Engineer: The target is a bacterial DUF2188 domain-containing protein: MEDKMPYKEYHLTINKQGCKVKKANAQKAVKVFSTKYSALQYARKLAKNQKAELVIHSSDGKIQDKRSFGNDPCPPKDKR

The starting design is a 79-residue minibinder: SKSSREAKEEYYDASDYISDKIKGDALFKRRLAKLVDKQFADVDAAKKAGSDALMVALIRNNIRDLDRLFAEFLRAKGQ

What does the site look like?

Analyst: The target offers hydrophobic Ile14, Tyr37, Leu40 and Ile56, positively charged Lys36, Arg44, Lys48 and Arg67, and a loop carrying Asp60 that leads to Gln64. The binder meets it with its first two helices. All structures and binding effects here are computed, not measured.

Engineer: Binder Val36 rests against target Lys36 and Tyr37. Does changing valine 36 to methionine weaken or strengthen the predicted association?

Analyst: It weakens it, and no reliable pose emerges. The longer side chain may not fit the space.

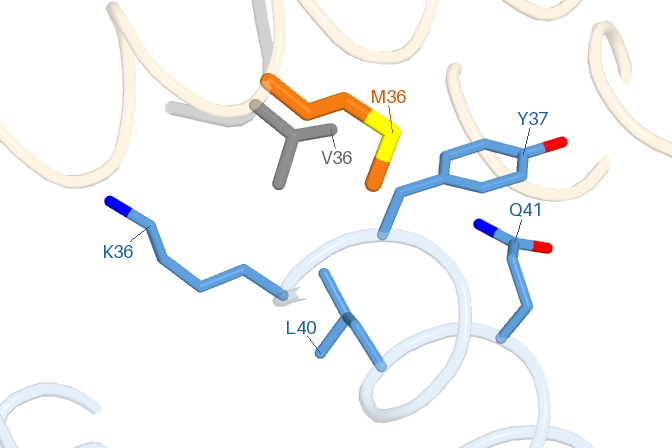
Valine 36 to methionine, with the old side chain gray, the new one orange, and target Lys36, Tyr37, Leu40 and Gln41 blue. Here and below, any dashes link polar atoms that lie close in one sampled model; the discussion ignores those that don't recur across predictions.

Engineer: Binder Asp37 forms a salt bridge with target Lys36. Does aspartate 37 to leucine tighten or loosen the modelled complex?

Analyst: It loosens it greatly, leaving the binder's placement uncertain. Leucine cannot pair with lysine, and a greasy group probably suits this polar spot poorly.

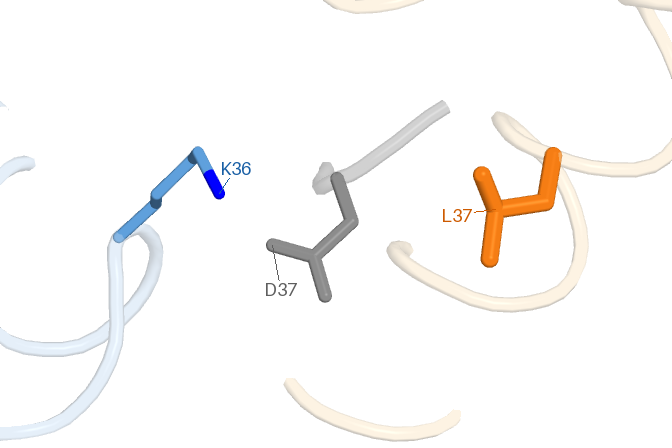
Aspartate 37 to leucine, overlaid on the parent's pose beside target Lys36.

Engineer: Binder Asp44 hydrogen-bonds to target Gln64. Is aspartate 44 to glutamate an improvement?

Analyst: No, predicted binding is about the same. Glutamate reaches target Ser58 and bonds to Ser59, but the hydrogen bonds from binder positions 12, 40 and 44 to target Gln64 disappear. The gains and losses may cancel.

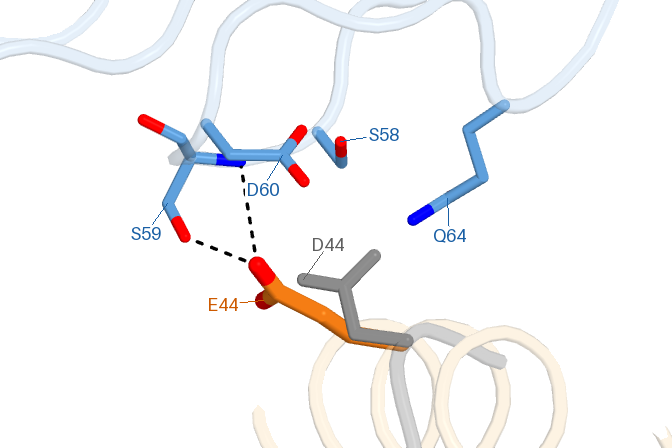
Aspartate 44 to glutamate, with target Ser58, Ser59, Asp60 and Gln64.

Engineer: Binder Tyr12 lies against target Leu40 and Arg44 and hydrogen-bonds to Gln64. True or false: tyrosine 12 to glutamine would boost predicted affinity.

Analyst: False; it falls sharply, with no dependable pose. Glutamine can form hydrogen bonds, but it likely cannot replace the ring's broad packing surface.

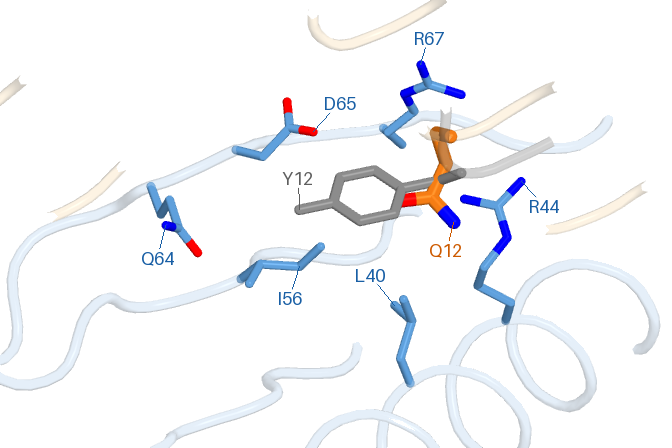
Tyrosine 12 to glutamine, with target Leu40, Arg44 and Gln64.

Engineer: Binder Lys47 hydrogen-bonds to the backbone of target Ile63. Would you expect lysine 47 to arginine to help the binder engage?

Analyst: Yes, it should help, and this variant becomes the parent for further changes. Arginine forms a salt bridge with target Asp60 and leans on Lys62, perhaps fitting the loop better. Other contacts rearrange too, and binder Asp37 loses its bridge to target Lys36, so that bridge alone may not explain the leucine result.

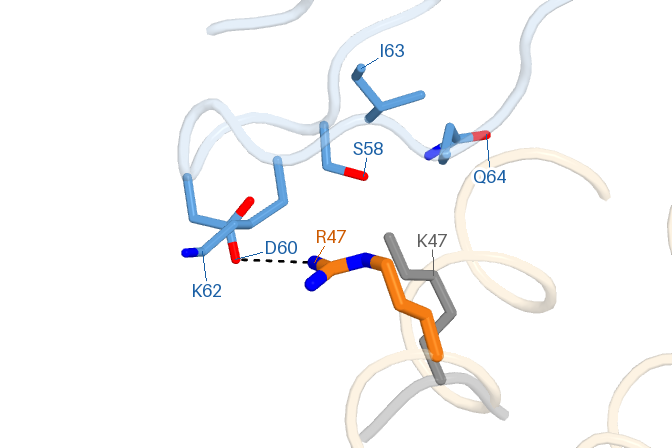
Lysine 47 to arginine, with target Asp60, Lys62 and Ile63.

Engineer: In this parent, binder Tyr12 still touches target Leu40 and Arg44, and its backbone bonds to Arg44. Does tyrosine 12 to glutamine weaken or strengthen the association here?

Analyst: It greatly weakens the predicted association, and the pose is again unresolved. The ring seems just as necessary with arginine at binder position 47.

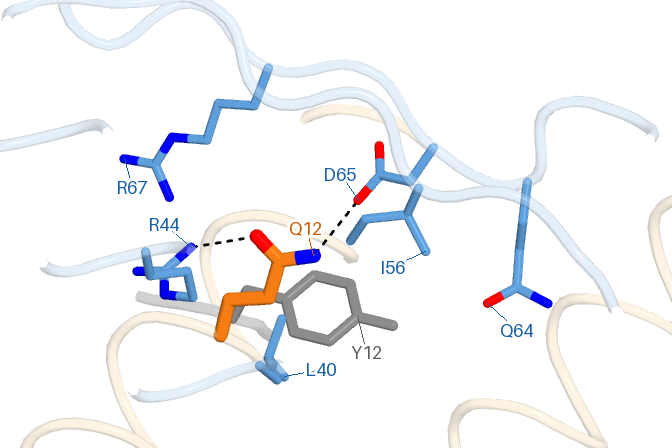
Tyrosine 12 to glutamine, with target Leu40, Arg44 and Ile56.

Engineer: Binder Val43 sits against target Gln64. Does valine 43 to histidine tighten or loosen the modelled complex?

Analyst: Neither, so the parent stays. Histidine keeps that contact and adds a hydrogen bond to the Gln64 backbone. Among other shifts, binder Asp44 loses its bond to target Ser58, which may offset the gain.

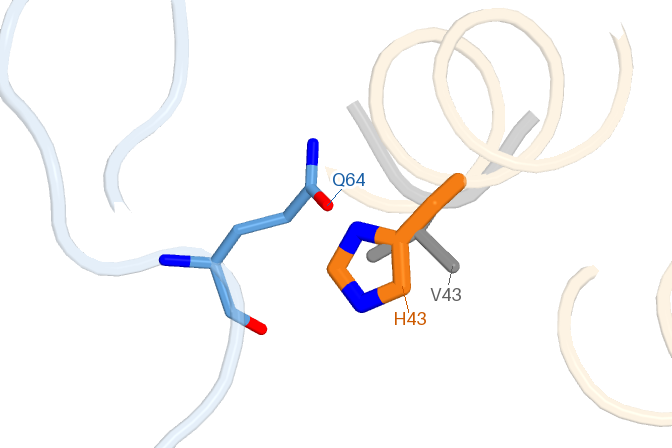
Valine 43 to histidine, beside target Gln64.

Engineer: Binder Asp16 forms salt bridges with target Arg44 and Lys48. Does aspartate 16 to tryptophan improve predicted binding?

Analyst: No, it is a large regression. Tryptophan contacts target Arg44, Leu54, Arg67 and Phe69, but the pose moves, both bridges go, and binder Asp13 loses its own bridge to Arg44. The added packing apparently cannot repay the lost charge pairing.

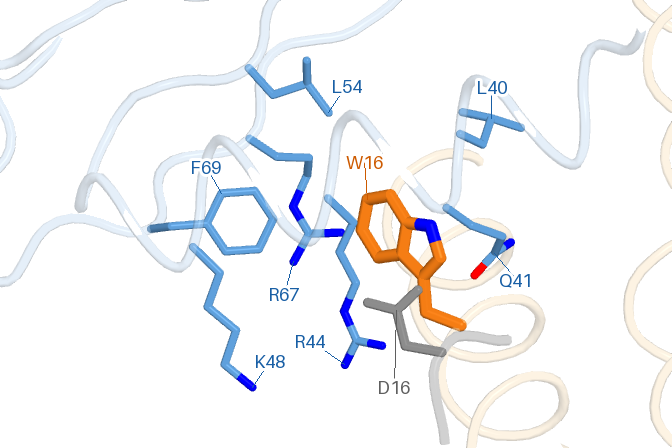
Aspartate 16 to tryptophan, with target Arg44, Lys48, Leu54, Arg67 and Phe69.

Engineer: Binder Lys48 only grazes target Asp60. True or false: lysine 48 to arginine would boost computed affinity.

Analyst: False; it stays level, and the change is not kept. Arginine does form a salt bridge with Asp60, but binder Arg47 already pairs with that residue, so a second partner may add little.

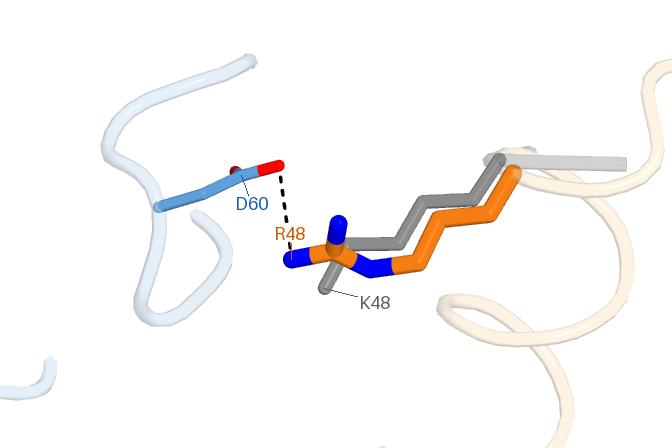
Binder lysine 48 to arginine, beside target Asp60.

Engineer: Binder Phe40 nestles among target Ile14, Lys36, Leu40 and Ile56. Would you expect phenylalanine 40 to tyrosine to help?

Analyst: No, it is expected to hinder engagement severely, and no convincing pose appears. The extra hydroxyl probably crowds this largely hydrophobic pocket or is buried without a partner.

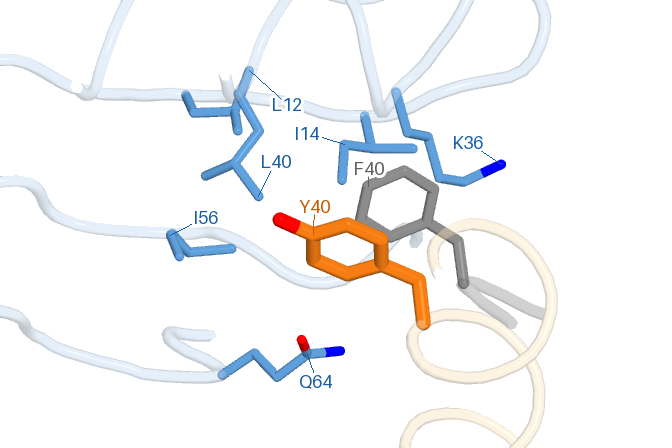
Phenylalanine 40 to tyrosine, with target Ile14, Lys36, Leu40 and Ile56.

Engineer: Back to binder Val43, against target Gln64. Does valine 43 to threonine weaken or strengthen the predicted association?

Analyst: It weakens it greatly, with no trustworthy placement. Histidine is tolerated, so polarity alone is an unlikely cause. Threonine may give up packing without reaching the backbone as histidine does.

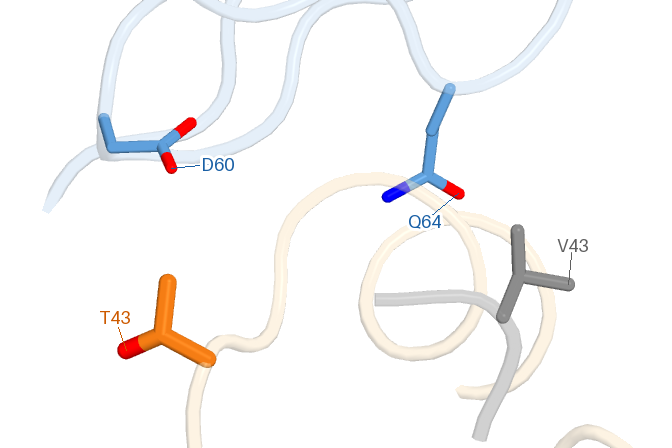
Valine 43 to threonine, overlaid on the parent's pose near target Asp60 and Gln64.

Engineer: Binder Arg47 pairs with target Asp60 and touches Lys62. Does arginine 47 to glutamine tighten or loosen the modelled complex?

Analyst: Neither, and arginine stays. Glutamine bonds to the backbone of target Ile63, as lysine does in the starting design. The salt bridge thus seems dispensable, and the contacts don't fully explain arginine's advantage over lysine.

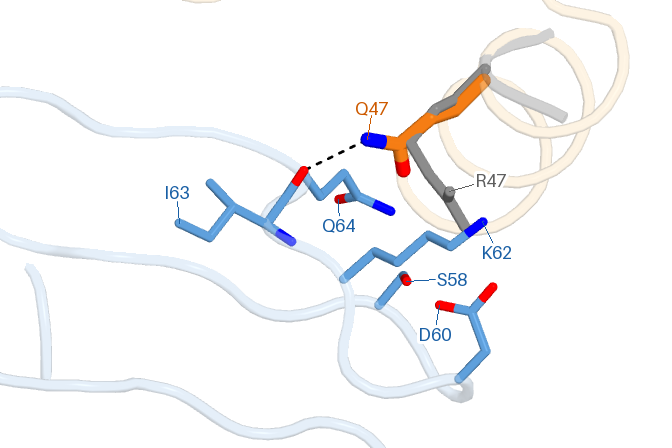
Arginine 47 to glutamine, with target Asp60, Lys62 and Ile63.

Engineer: Binder Ser19 hydrogen-bonds to target Tyr37 and Gln41. Does serine 19 to arginine represent an improvement?

Analyst: No, predicted binding is far worse, and the pose is uncertain. Serine sits close against Tyr37, where there is probably no room for a long, charged side chain.

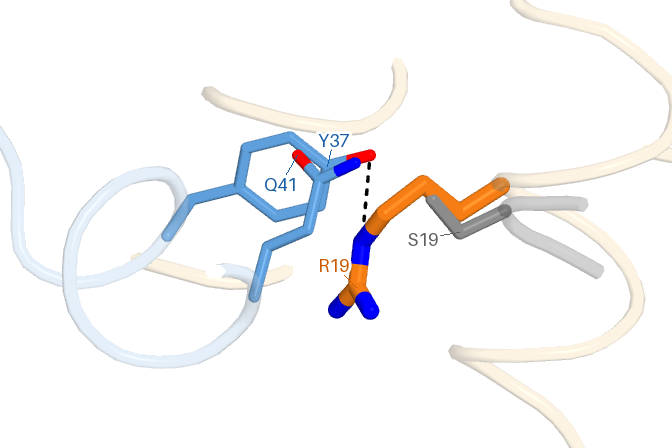
Serine 19 to arginine, with target Tyr37 and Gln41.

Engineer: Binder Leu66, in the third helix, has no lasting contact with the target. True or false: leucine 66 to methionine would boost predicted affinity.

Analyst: True, it goes up, and this variant is the new parent. Methionine makes no consistent target contact either, though binder Asp37 regains its bridge to target Lys36. The effect may be indirect, through how the binder's helices settle together.

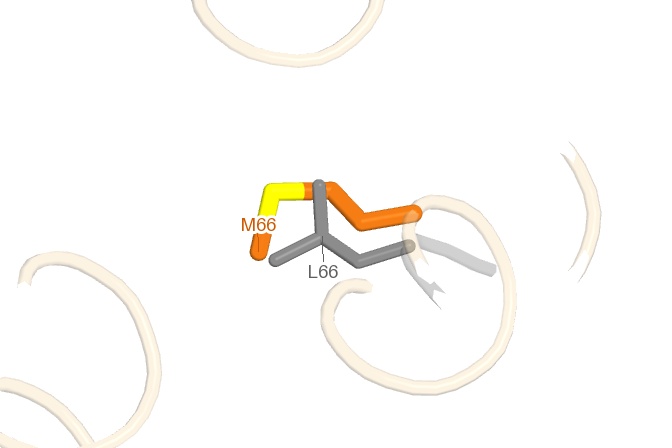
Leucine 66 to methionine, with no target residue near enough to draw.

Engineer: At that same position away from the interface, would you expect methionine 66 to alanine to help?

Analyst: No, modelled engagement seems unaffected, so methionine is retained. Alanine also stays clear of the target. Removing leucine may matter more than adding methionine, but the contacts don't show why.

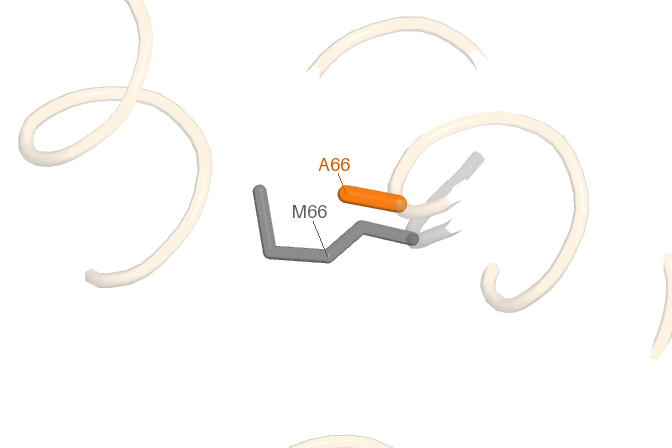
Methionine 66 to alanine, with no target residue within drawing range.

Engineer: Binder Asp16 still bridges target Arg44 and Lys48. With Met66 in the parent, does aspartate 16 to tryptophan weaken or strengthen the predicted association?

Analyst: It weakens it greatly. The ring meets target Arg44, Arg67 and Phe69, while binder Tyr12 loses its packing on Arg44 and Asp13 its bridge. A new bridge from binder Asp20 to that arginine apparently cannot compensate.

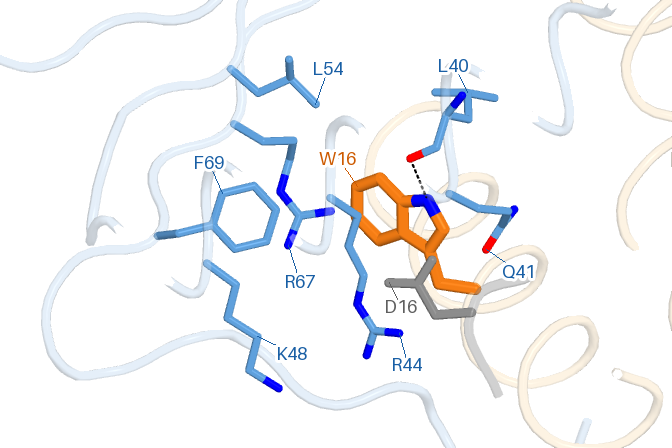
Aspartate 16 to tryptophan, with target Arg44, Lys48, Arg67 and Phe69.

Engineer: Binder Leu32 presses against target Tyr37. Does leucine 32 to methionine tighten or loosen the modelled complex?

Analyst: It tightens it, and the change joins the parent. Methionine touches the same tyrosine, while binder Val36 gains contact with target Lys36 and binder Phe40 loses a backbone bond to target Gln64. The flexible, sulfur-containing chain may fit the aromatic ring better.

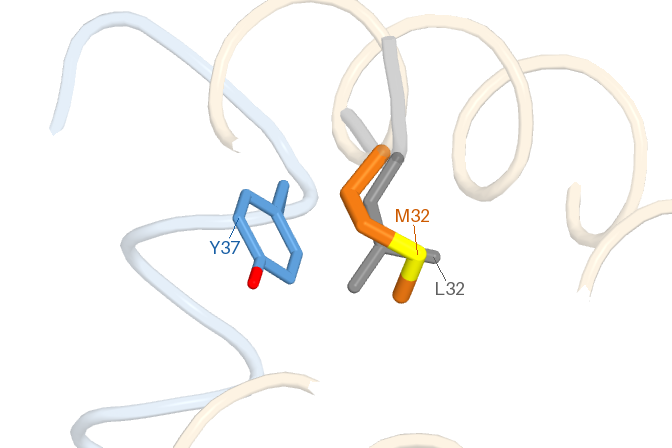
Leucine 32 to methionine, beside target Tyr37.

Engineer: With Met32 in place, binder Asp16 keeps both salt bridges. Is aspartate 16 to tryptophan an improvement on this parent?

Analyst: No, a large predicted regression. Tryptophan again lies against target Arg44, Arg67 and Phe69, and the binder shifts. Disruption of the charge network around Arg44 is the likely cause in each parent.

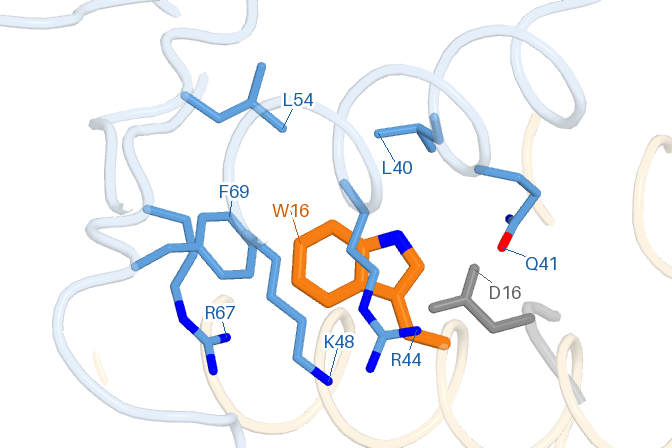
Aspartate 16 to tryptophan, among target Arg44, Lys48, Arg67 and Phe69.

Engineer: Binder Ile22 just brushes target Tyr37. True or false: isoleucine 22 to aspartate would boost computed affinity.

Analyst: False; it drops steeply. Aspartate makes only glancing contact with target Tyr37 and Gln41, while binder Ser19 loses its hold on Tyr37 and binder Asp37 loses its salt bridge. A charge here may disturb the binder's own packing.

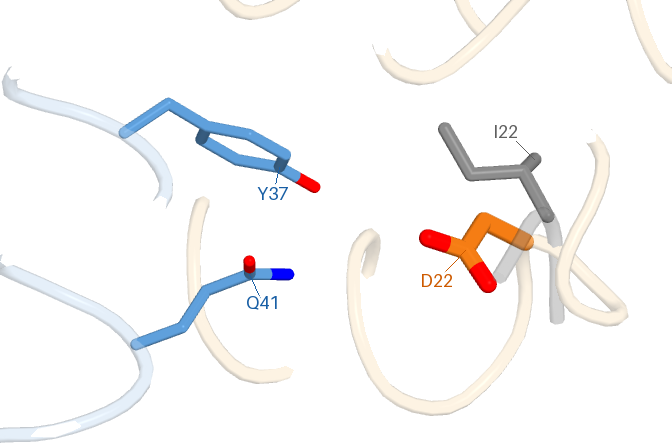
Isoleucine 22 to aspartate, with target Tyr37 and Gln41.

Engineer: Which design comes out best overall?

Analyst: The one combining lysine 47 to arginine, leucine 66 to methionine and leucine 32 to methionine. It is predicted to bind far better than the start, with a confidently modelled interface. Its sequence is: SKSSREAKEEYYDASDYISDKIKGDALFKRRMAKLVDKQFADVDAARKAGSDALMVALIRNNIRDMDRLFAEFLRAKGQ

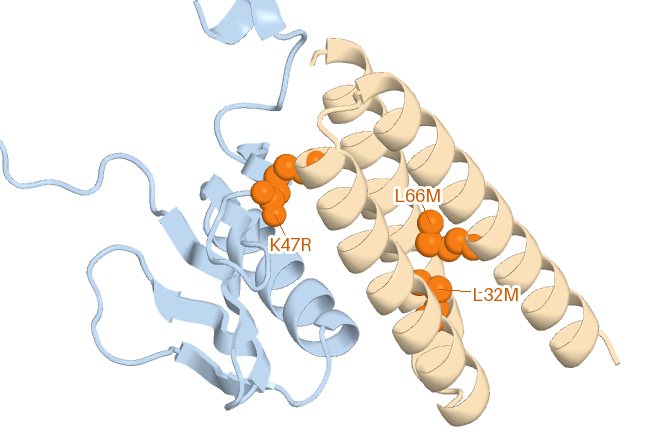
The whole final complex, with the target pale blue, the binder pale orange and side chains that differ from the start as orange spheres.

Engineer: So what does this target want from a binder?

Analyst: On the binder's first helix, the predictions favor aromatic Tyr12 against target Leu40 and Arg44, acidic Asp13 and Asp16 facing target Arg44, Lys48 and Arg67, and small, polar Ser19 beside target Tyr37. On the second, they favor Met32 and compact Val36 against that tyrosine, Asp37 near target Lys36, and Phe40 in the pocket by target Ile14 and Ile56.

There is more freedom elsewhere in the binder: valine or histidine at 43, arginine or glutamine at 47, and methionine or alanine at 66. Extra polar contacts from positions 44 and 48 bring no predicted gain. The predictions argue against bulky replacements at 16, 19 and 36, glutamine at 12, aspartate at 22, leucine at 37, tyrosine at 40 and threonine at 43.